Client: The target is an Asp23/Gls24 family envelope stress response protein from Chloroflexota.

Target sequence: MASAYQSIGSVRVAKQVLSTIVTHSALQIPGVIGMANTSPTVAMRNQWSRLLKHDIPPQGVGLTVRENTVSADLYLIVDADVDIVSIGSAVQDEVASALEDMVGMQVQEVNIYIYDIA

Starting minibinder: PTKKEKVEEVLKIIDKIIIIAMKNGGMARVYLINGKIFKYYIKTVQFIVELEIDLKTKDMKFSYEELESEEKIDEDDFKEVKEFAKKIKEIIN

Predicted complex (target, then binder):
Amino acid sequence: MASAYQSIGSVRVAKQVLSTIVTHSALQIPGVIGMANTSPTVAMRNQWSRLLKHDIPPQGVGLTVRENTVSADLYLIVDADVDIVSIGSAVQDEVASALEDMVGMQVQEVNIYIYDIA
Amino acid sequence: PTKKEKVEEVLKIIDKIIIIAMKNGGMARVYLINGKIFKYYIKTVQFIVELEIDLKTKDMKFSYEELESEEKIDEDDFKEVKEFAKKIKEIIN
């Protein structure tokens, strides 16, 4: 376990807290099965690496924080039996509300990547 | 039909395109920016589908692009996406 406090500014600590909030909020939405758990070494059945310009985050959440603004990229596994569009919209709303209400940050954007359908 | 009803119909078709894309190793990305613009970006090795919805006016902007690729997706799935794209264009116009 690496200690972020000694060698890294407050941004990494904020991202860890924000990532927890974002993940919790996304998982509350019915139809969200989980966050993407695929690493590059186990992605050979998934063609995502060929279609993306960069690797996905290992825990399925990418955050860009700038002063009091945040943008979130979420990589979700969703239930194929539900309305996928509604899940995306609901996750975006819940995540944005949580960041604004719990942390007081401005949300620039919330981007949902539908990584897999289970 | 109302603009709201058209948006709902188009989004049902978008769901089907997302399923096809994921079945064929593709990706789907959904944006909600400042509560104003709802955007879909759906890509495989053979196509890109984009849909923007202005949440205030319910106006939609749609594009469908076929890509040249040596790698192919399922032929029947590709044909189906072409028909879905035509249907979306008809609904929007």
């Amino acid at each position: 376990m690496a200690s972020a406090y000694q060698s890294i500014g407050s941004v990494r600590v904020a991202k860890q807290v924000l990532s927890t909030i974002v993940t919790h909020s996304a998982l509350q939405i019915p139809g969200v099965i989980g966050m993407a758990n695929t690493s590059p070494t186990v992605a050979m059945r998934n063609q995502w690496s060929r279609l993306l310009k960069h690797d996905i985050p290992p825990q399925g959440v990418g955050l860009t924080v700038r002063e009091n603004t945040v943008s979130a990229d979420l990589y979700l596994i969703v239930d194929a039996d539900v309305d996928i569009v509604s899940i995306g919209s609901a996750v975006q709303d819940e995540v944005a509300s949580a960041l604004e209400d719990m942390v007081g940050m401005q949300v620039q954007e919330v981007n949902i990547y539908i990584y897999d359908i289970a | 039909p109302t603009k709201k009803e058209k948006v709902e119909e188009v989004l049902k078709i978008i769901d089907k395109i997302i399923i096809i894309a994921m079945k064929n190793g593709g990706m789907a990305r959904v944006y909600l920016i400042n509560g104003k613009i709802f955007k879909y970006y759906i890509k495989t090795v053979q196509f890109i589908v984009e849909l923007e919805i202005d949440l205030k006016t319910k106006d939609m902007k749609f594009s469908y692009e076929e890509l040249e690729s040596e790698e192919k997706i399922d032929e029947d799935d590709f044909k189906e996406v072409k028909e879905f794209a035509k249907k979306i264009k008809e609904i929007i116009n």

How does the binder sit?

Consultant: Every structure and outcome here is computed, with nothing measured in an assay. The binder's first strand pairs with a target strand, its A28, V30 and L32 making backbone hydrogen bonds to target I114, I112 and V110. Its first helix lays L11, I18, I19 and M22 over a hydrophobic patch including target I84, V85, I114 and I117. Binder M27 meets target W48 and L51, while second-strand F38 and Y40 rest against target S89 and V85.

Client: What about the swaps M27->W and V30->W, both in the binder's first strand?

Consultant: That candidate ranks lower, so the start remains the incumbent, our best so far. M27 lies against target W48, L51 and Y113, and V30 belongs to the strand pairing. The variant cannot be placed reliably; crowding is plausible, but neither tryptophan can be singled out.

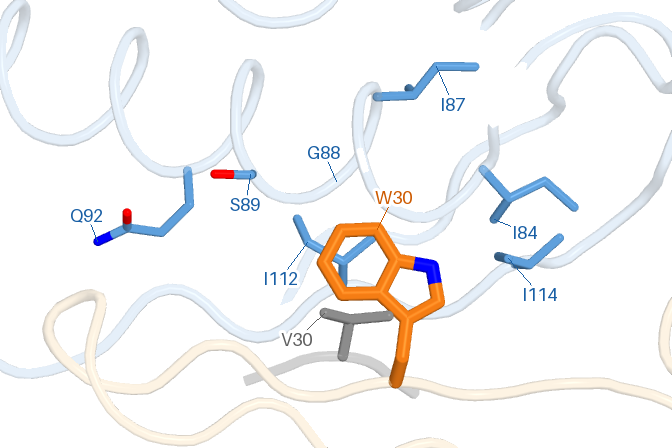
V30->W near target I84, G88 and I112, with the old side chain gray, the new one orange and target residues blue. Here and below, any dashes link polar atoms that lie close in one sampled model; the discussion ignores those that don't recur across predictions.

Client: And M22->L in the first helix, with V30->F and F38->T?

Consultant: The calculation strongly favors it, and all three swaps enter the incumbent. F30 keeps valine's backbone bonds and adds contact with target I84, V85, G88, I112 and I114, suggesting it fills hydrophobic space that valine leaves empty. L22 loses target Y115, and T38 gives up target S89 and only grazes Q92. Position 30 is the likeliest contributor, though it is not isolated.

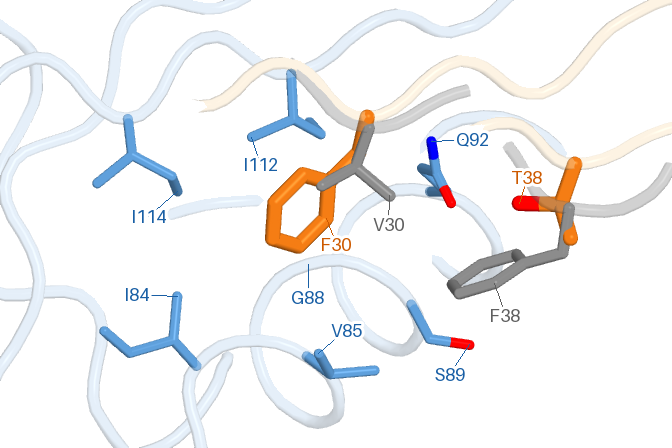
V30->F and F38->T beside target I84, V85, G88, S89 and Q92.

Client: How about D15->K in the first helix, L32->K in the first strand and E71->D in a loop?

Consultant: It is predicted to bind worse, and the incumbent stays. K32 adds a salt bridge to target D93. K15 removes a like-charge pairing with target D83 but loses aspartate's hydrogen bonds to the backbone of target I84 and V85, and the shorter D71 loses the salt bridge to target R50. Those losses may outweigh the gains.

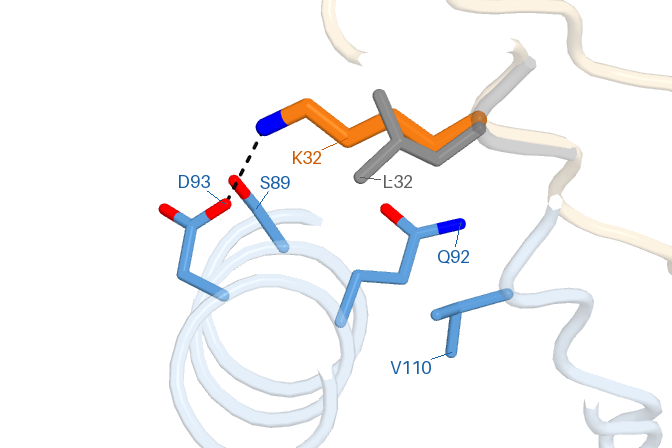
L32->K with target S89, Q92, D93 and V110.

Client: What do L22->M and F30->L do?

Consultant: This candidate ranks higher and becomes the incumbent. M22 touches target I114 and I117, as leucine does. L30 keeps the backbone bonds, but its side chain meets only target I114, and binder E71 loses its bridge to target R50. The contacts alone don't explain the gain; leucine may fit with less strain than the ring.

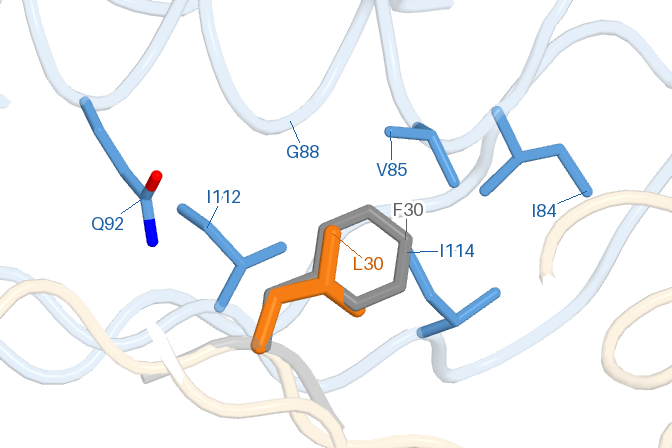
F30->L among target I84, V85, I112 and I114.

Client: Suppose we take L32->H, K43->W in the second strand, and E71->L.

Consultant: That is strongly disfavored, so none is kept. H32 still touches target Q92 but loses the backbone bond to V110, and binder N34 loses its own to target Q108. W43 extends lysine's contact with target W48 to L51 and L52, while L71 loses a faint touch on target Q47. Extra hydrophobic contact apparently cannot make up for a fraying strand pair.

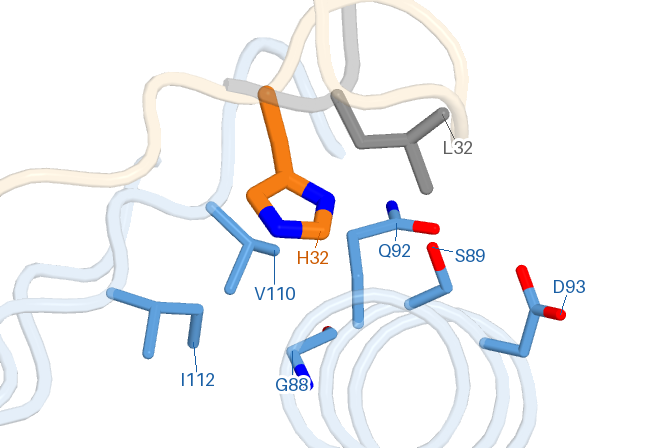
L32->H near target Q92, D93 and V110.

Client: And R29->L with L32->K, both on the pairing strand?

Consultant: It ranks about level, leaving the incumbent in place. L29 lies against target Y113, as arginine does. K32 preserves the backbone bond to target V110, adding a salt bridge to D93 and a hydrogen bond with N111. An exposed salt bridge often yields little, because water already satisfies both charges.

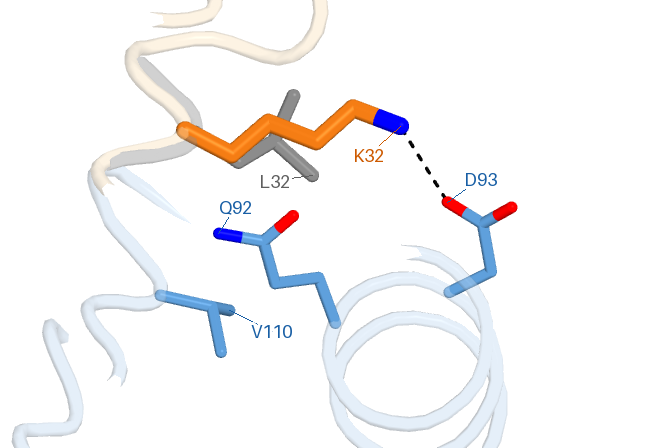
L32->K beside target Q92, D93 and V110.

Client: What if D15->K and L32->K come with Y31->Q, in the first strand?

Consultant: The calculation has no real preference, so the incumbent stands. K15 trades aspartate's hydrogen bonds for a salt bridge to target D83, K32 bridges to target D93, and Q31 takes over tyrosine's contact with target N111. Matching these charges brings no evident net benefit.

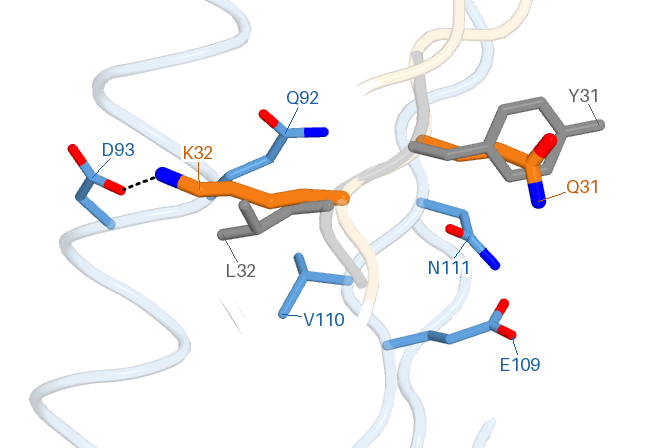
L32->K and Y31->Q with target Q92, D93, V110 and N111.

Client: How do D15->A, Y31->Q and T38->K fare?

Consultant: Together they are predicted to bind better, and they carry forward as the incumbent. A15 gives up aspartate's hydrogen bonds but sits against target V85, with no negative charge beside D83. K38 reaches target S89 with a hydrogen bond, where threonine has no lasting contact. Q31 stays on target N111, and binder I19 regains target I84. Relieved repulsion and the new bond may both help.

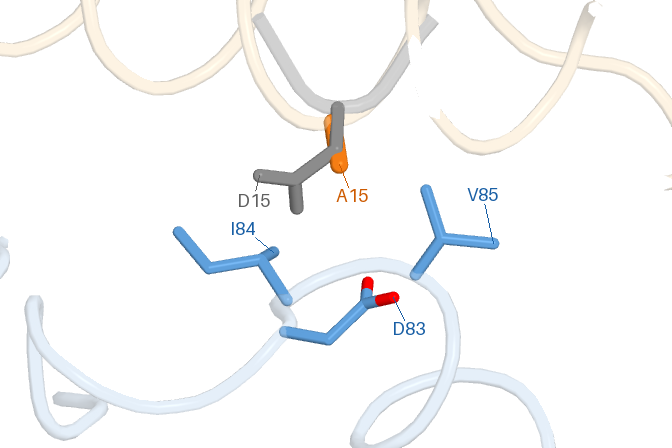
D15->A next to target D83, I84 and V85.

Client: What about A15->M, M22->R and K38->L?

Consultant: This one ranks far lower and is set aside. In the incumbent, A15 meets target V85, M22 covers target I114 through I117, and K38 bonds to target S89. The variant has no dependable placement. A charge on M22's largely hydrophobic patch is a reasonable suspect, but either other swap could contribute.

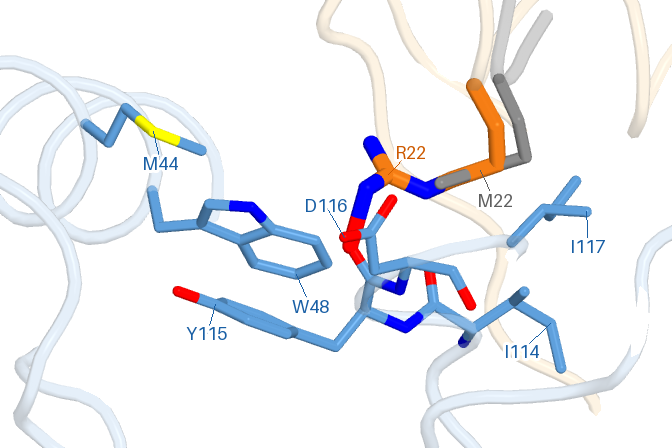
M22->R near target I114, Y115, D116 and I117.

Client: And M27->F and K43->E, with K58->L in the fourth strand?

Consultant: Predicted binding is about the same, so nothing changes. F27 keeps target W48 and exchanges L52 for L51. E43 only brushes target L51, which lysine leans on, and position 58 stays off the interface. This patch seems to accept a ring in place of methionine.

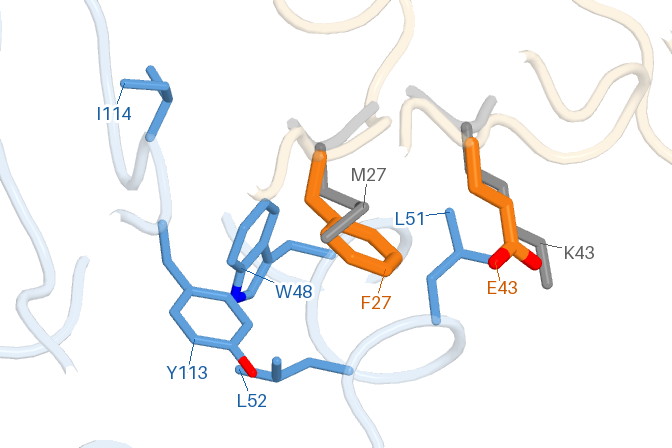
M27->F and K43->E by target W48, L51 and L52.

Client: What of G25->I, in the loop after the first helix, with K43->L?

Consultant: It is neither favored nor disfavored, and the incumbent remains. G25 skims target Q47 and W48, whereas I25 contacts target A43 and bonds through its backbone to Q47. L43 shifts from target L51 to R50, and binder E71 loses its bond to target Q47. It looks like an even exchange.

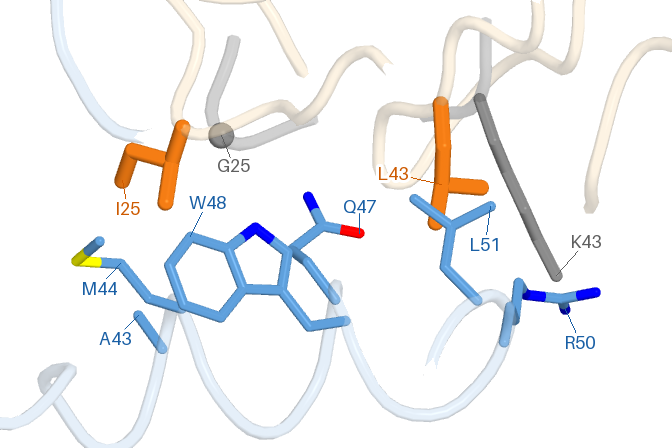
G25->I and K43->L with target A43, Q47, R50 and L51.

Client: How about I14->Q in the first helix, L30->V and K38->Q?

Consultant: The candidate is predicted to bind much worse and is dropped. Q14 loses isoleucine's contact with target V85, and V30 keeps its backbone bonds but falls short of target I114. Q38 still bonds to target S89 and adds Q92, so lost hydrophobic contact is the likelier cause.

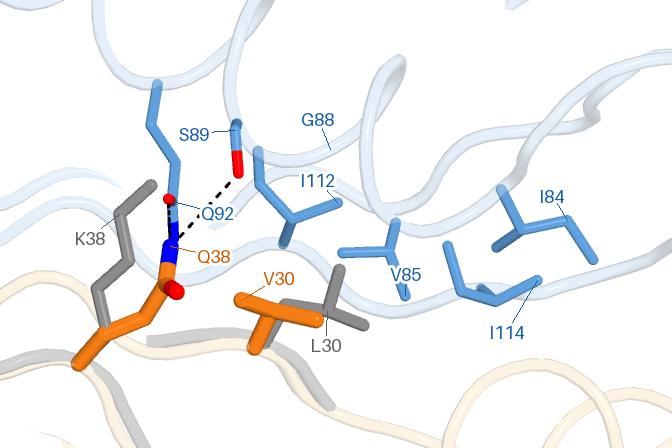
L30->V and K38->Q near target S89, Q92, I112 and I114.

Client: And R29->S, K38->A and K43->Q?

Consultant: The calculation disfavors them, so we keep the incumbent. S29 still meets target Y113 and Q43 still meets target L51, but A38 cannot make lysine's hydrogen bond to target S89. That loss may matter, as may removing so much positive charge at once.

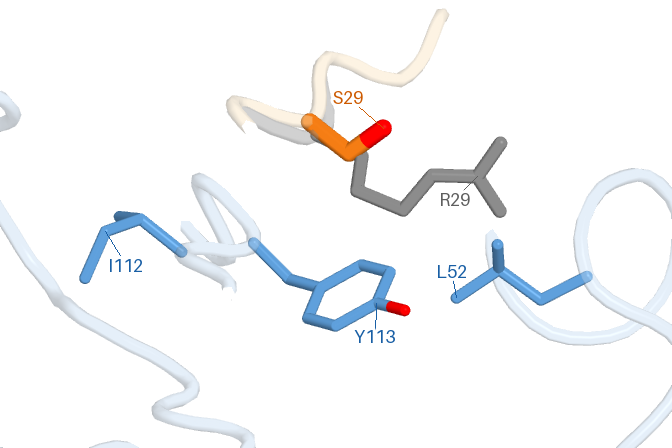
R29->S beside target L52, I112 and Y113.

Client: What happens with the loop swaps N34->S and V45->R?

Consultant: The ranking hardly moves, and neither is adopted. S34 makes the same backbone bond to target Q108 as asparagine, an interaction that needs no particular side chain. Neither valine nor arginine at 45 holds a contact with the target.

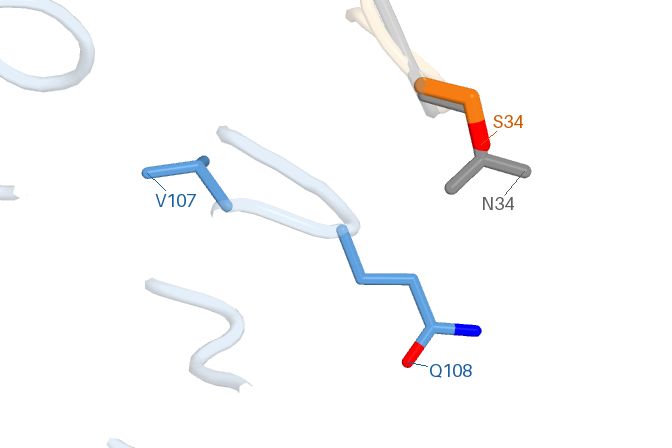
N34->S with target V107 and Q108.

Client: Consider A28->I and L30->V, with Y40->L in the second strand.

Consultant: They rank far below the incumbent, which stays. A28 and L30 both pair with the target strand and touch its I114, while Y40 covers target V85. No trustworthy arrangement emerges for the variant. Isoleucine might crowd the pairing while the smaller residues leave gaps, but that is inference.

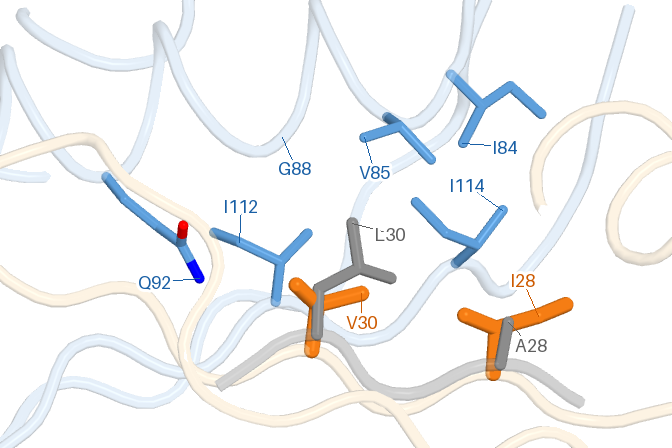
L30->V and A28->I, laid onto the incumbent's pose, near target I84, I112 and I114.

Client: What about A15->D with L32->R?

Consultant: That is roughly a tie, so the incumbent holds. D15 again sits near the like charge of target D83 and bonds to the backbone of I84 and V85. R32 keeps leucine's contacts and bridges to target D93. The swaps may offset each other or both matter little, so alanine at 15 is not clearly essential.

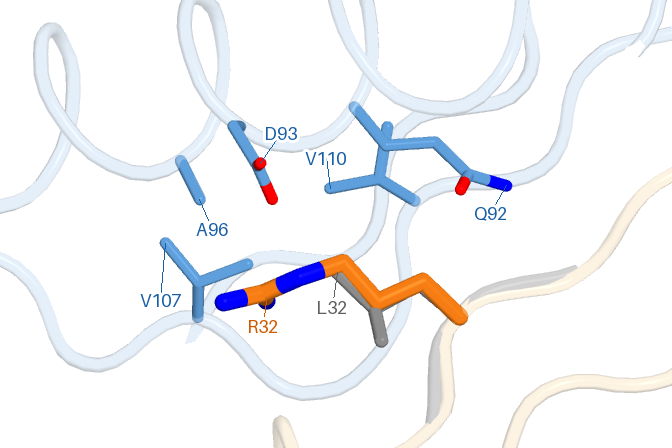
L32->R among target Q92, D93, A96 and V110.

Client: And M22->I and N24->E in the first helix, with R29->K?

Consultant: It is predicted to bind about as well and is not carried forward. I22 loses target Y115 but keeps I114, D116 and I117, suggesting another hydrophobic residue can serve there. E24 loses a slight touch on target Q47, while K29 stays on target Y113, adds a hydrogen bond to it and reaches N111.

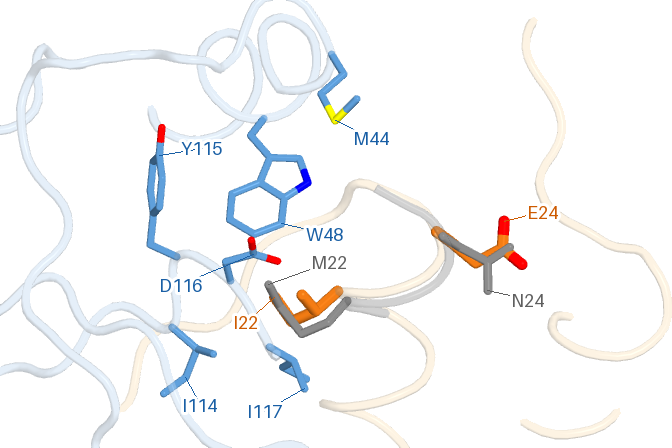
M22->I and N24->E near target W48, I114, D116 and I117.

Client: How about I18->V in the first helix, with G26->L and V45->I in loops?

Consultant: The calculation heavily disfavors it. V18 still meets target I84, L26 contacts target L51 where glycine grazes W48, and I45 just reaches target R50. Elsewhere, binder L30 loses target I114 and binder E71 its bond to target Q47. The turn may need glycine's flexibility, or valine may loosen the helix's fit; the contacts don't settle it.

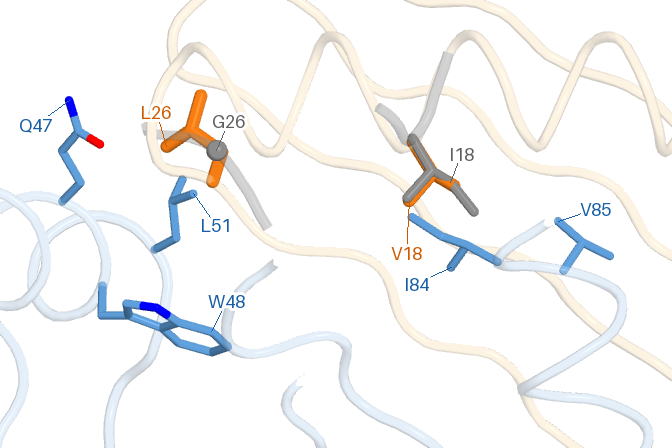
G26->L and I18->V with target W48, L51, I84 and V85.

Client: Which design is best overall?

Consultant: The incumbent formed by D15->A, Y31->Q and T38->K. Its net changes from the start are D15->A, V30->L, Y31->Q and F38->K. It ranks far higher than the start, with a confidently predicted interface.

Final sequence: PTKKEKVEEVLKIIAKIIIIAMKNGGMARLQLINGKIKKYYIKTVQFIVELEIDLKTKDMKFSYEELESEEKIDEDDFKEVKEFAKKIKEIIN

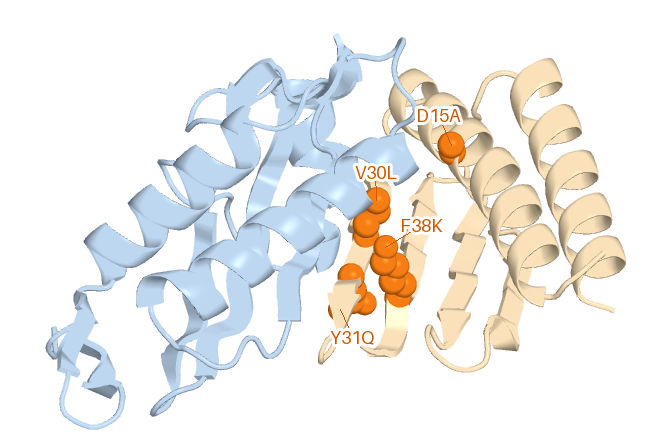
The whole final complex, with the target pale blue, the binder pale orange and side chains that differ from the start as orange spheres.

Client: So what does this target want from a binder?

Consultant: The predictions favor intact backbone pairing from binder positions 28 to 34, along target I114 back to Q108, beside hydrophobic cover for target I84, V85, I114 and I117. Since the swaps come in groups, individual preferences are inferred. Position 30 does best with leucine, and phenylalanine also appears preferable to valine. Position 22 suits methionine or a similar hydrophobic residue, supported by I14, I18 and Y40, and position 38 seems to suit a long polar side chain reaching target S89. Position 32 accepts leucine, lysine or arginine, which all preserve the pairing.

The predictions argue against combinations that put bulk at 26 or 28, tryptophan at 27 and 30, histidine at 32, or polar residues at 14 or 22. Added salt bridges to target D83 or D93, and extra contact around target W48 and L51, bring no clear predicted gain.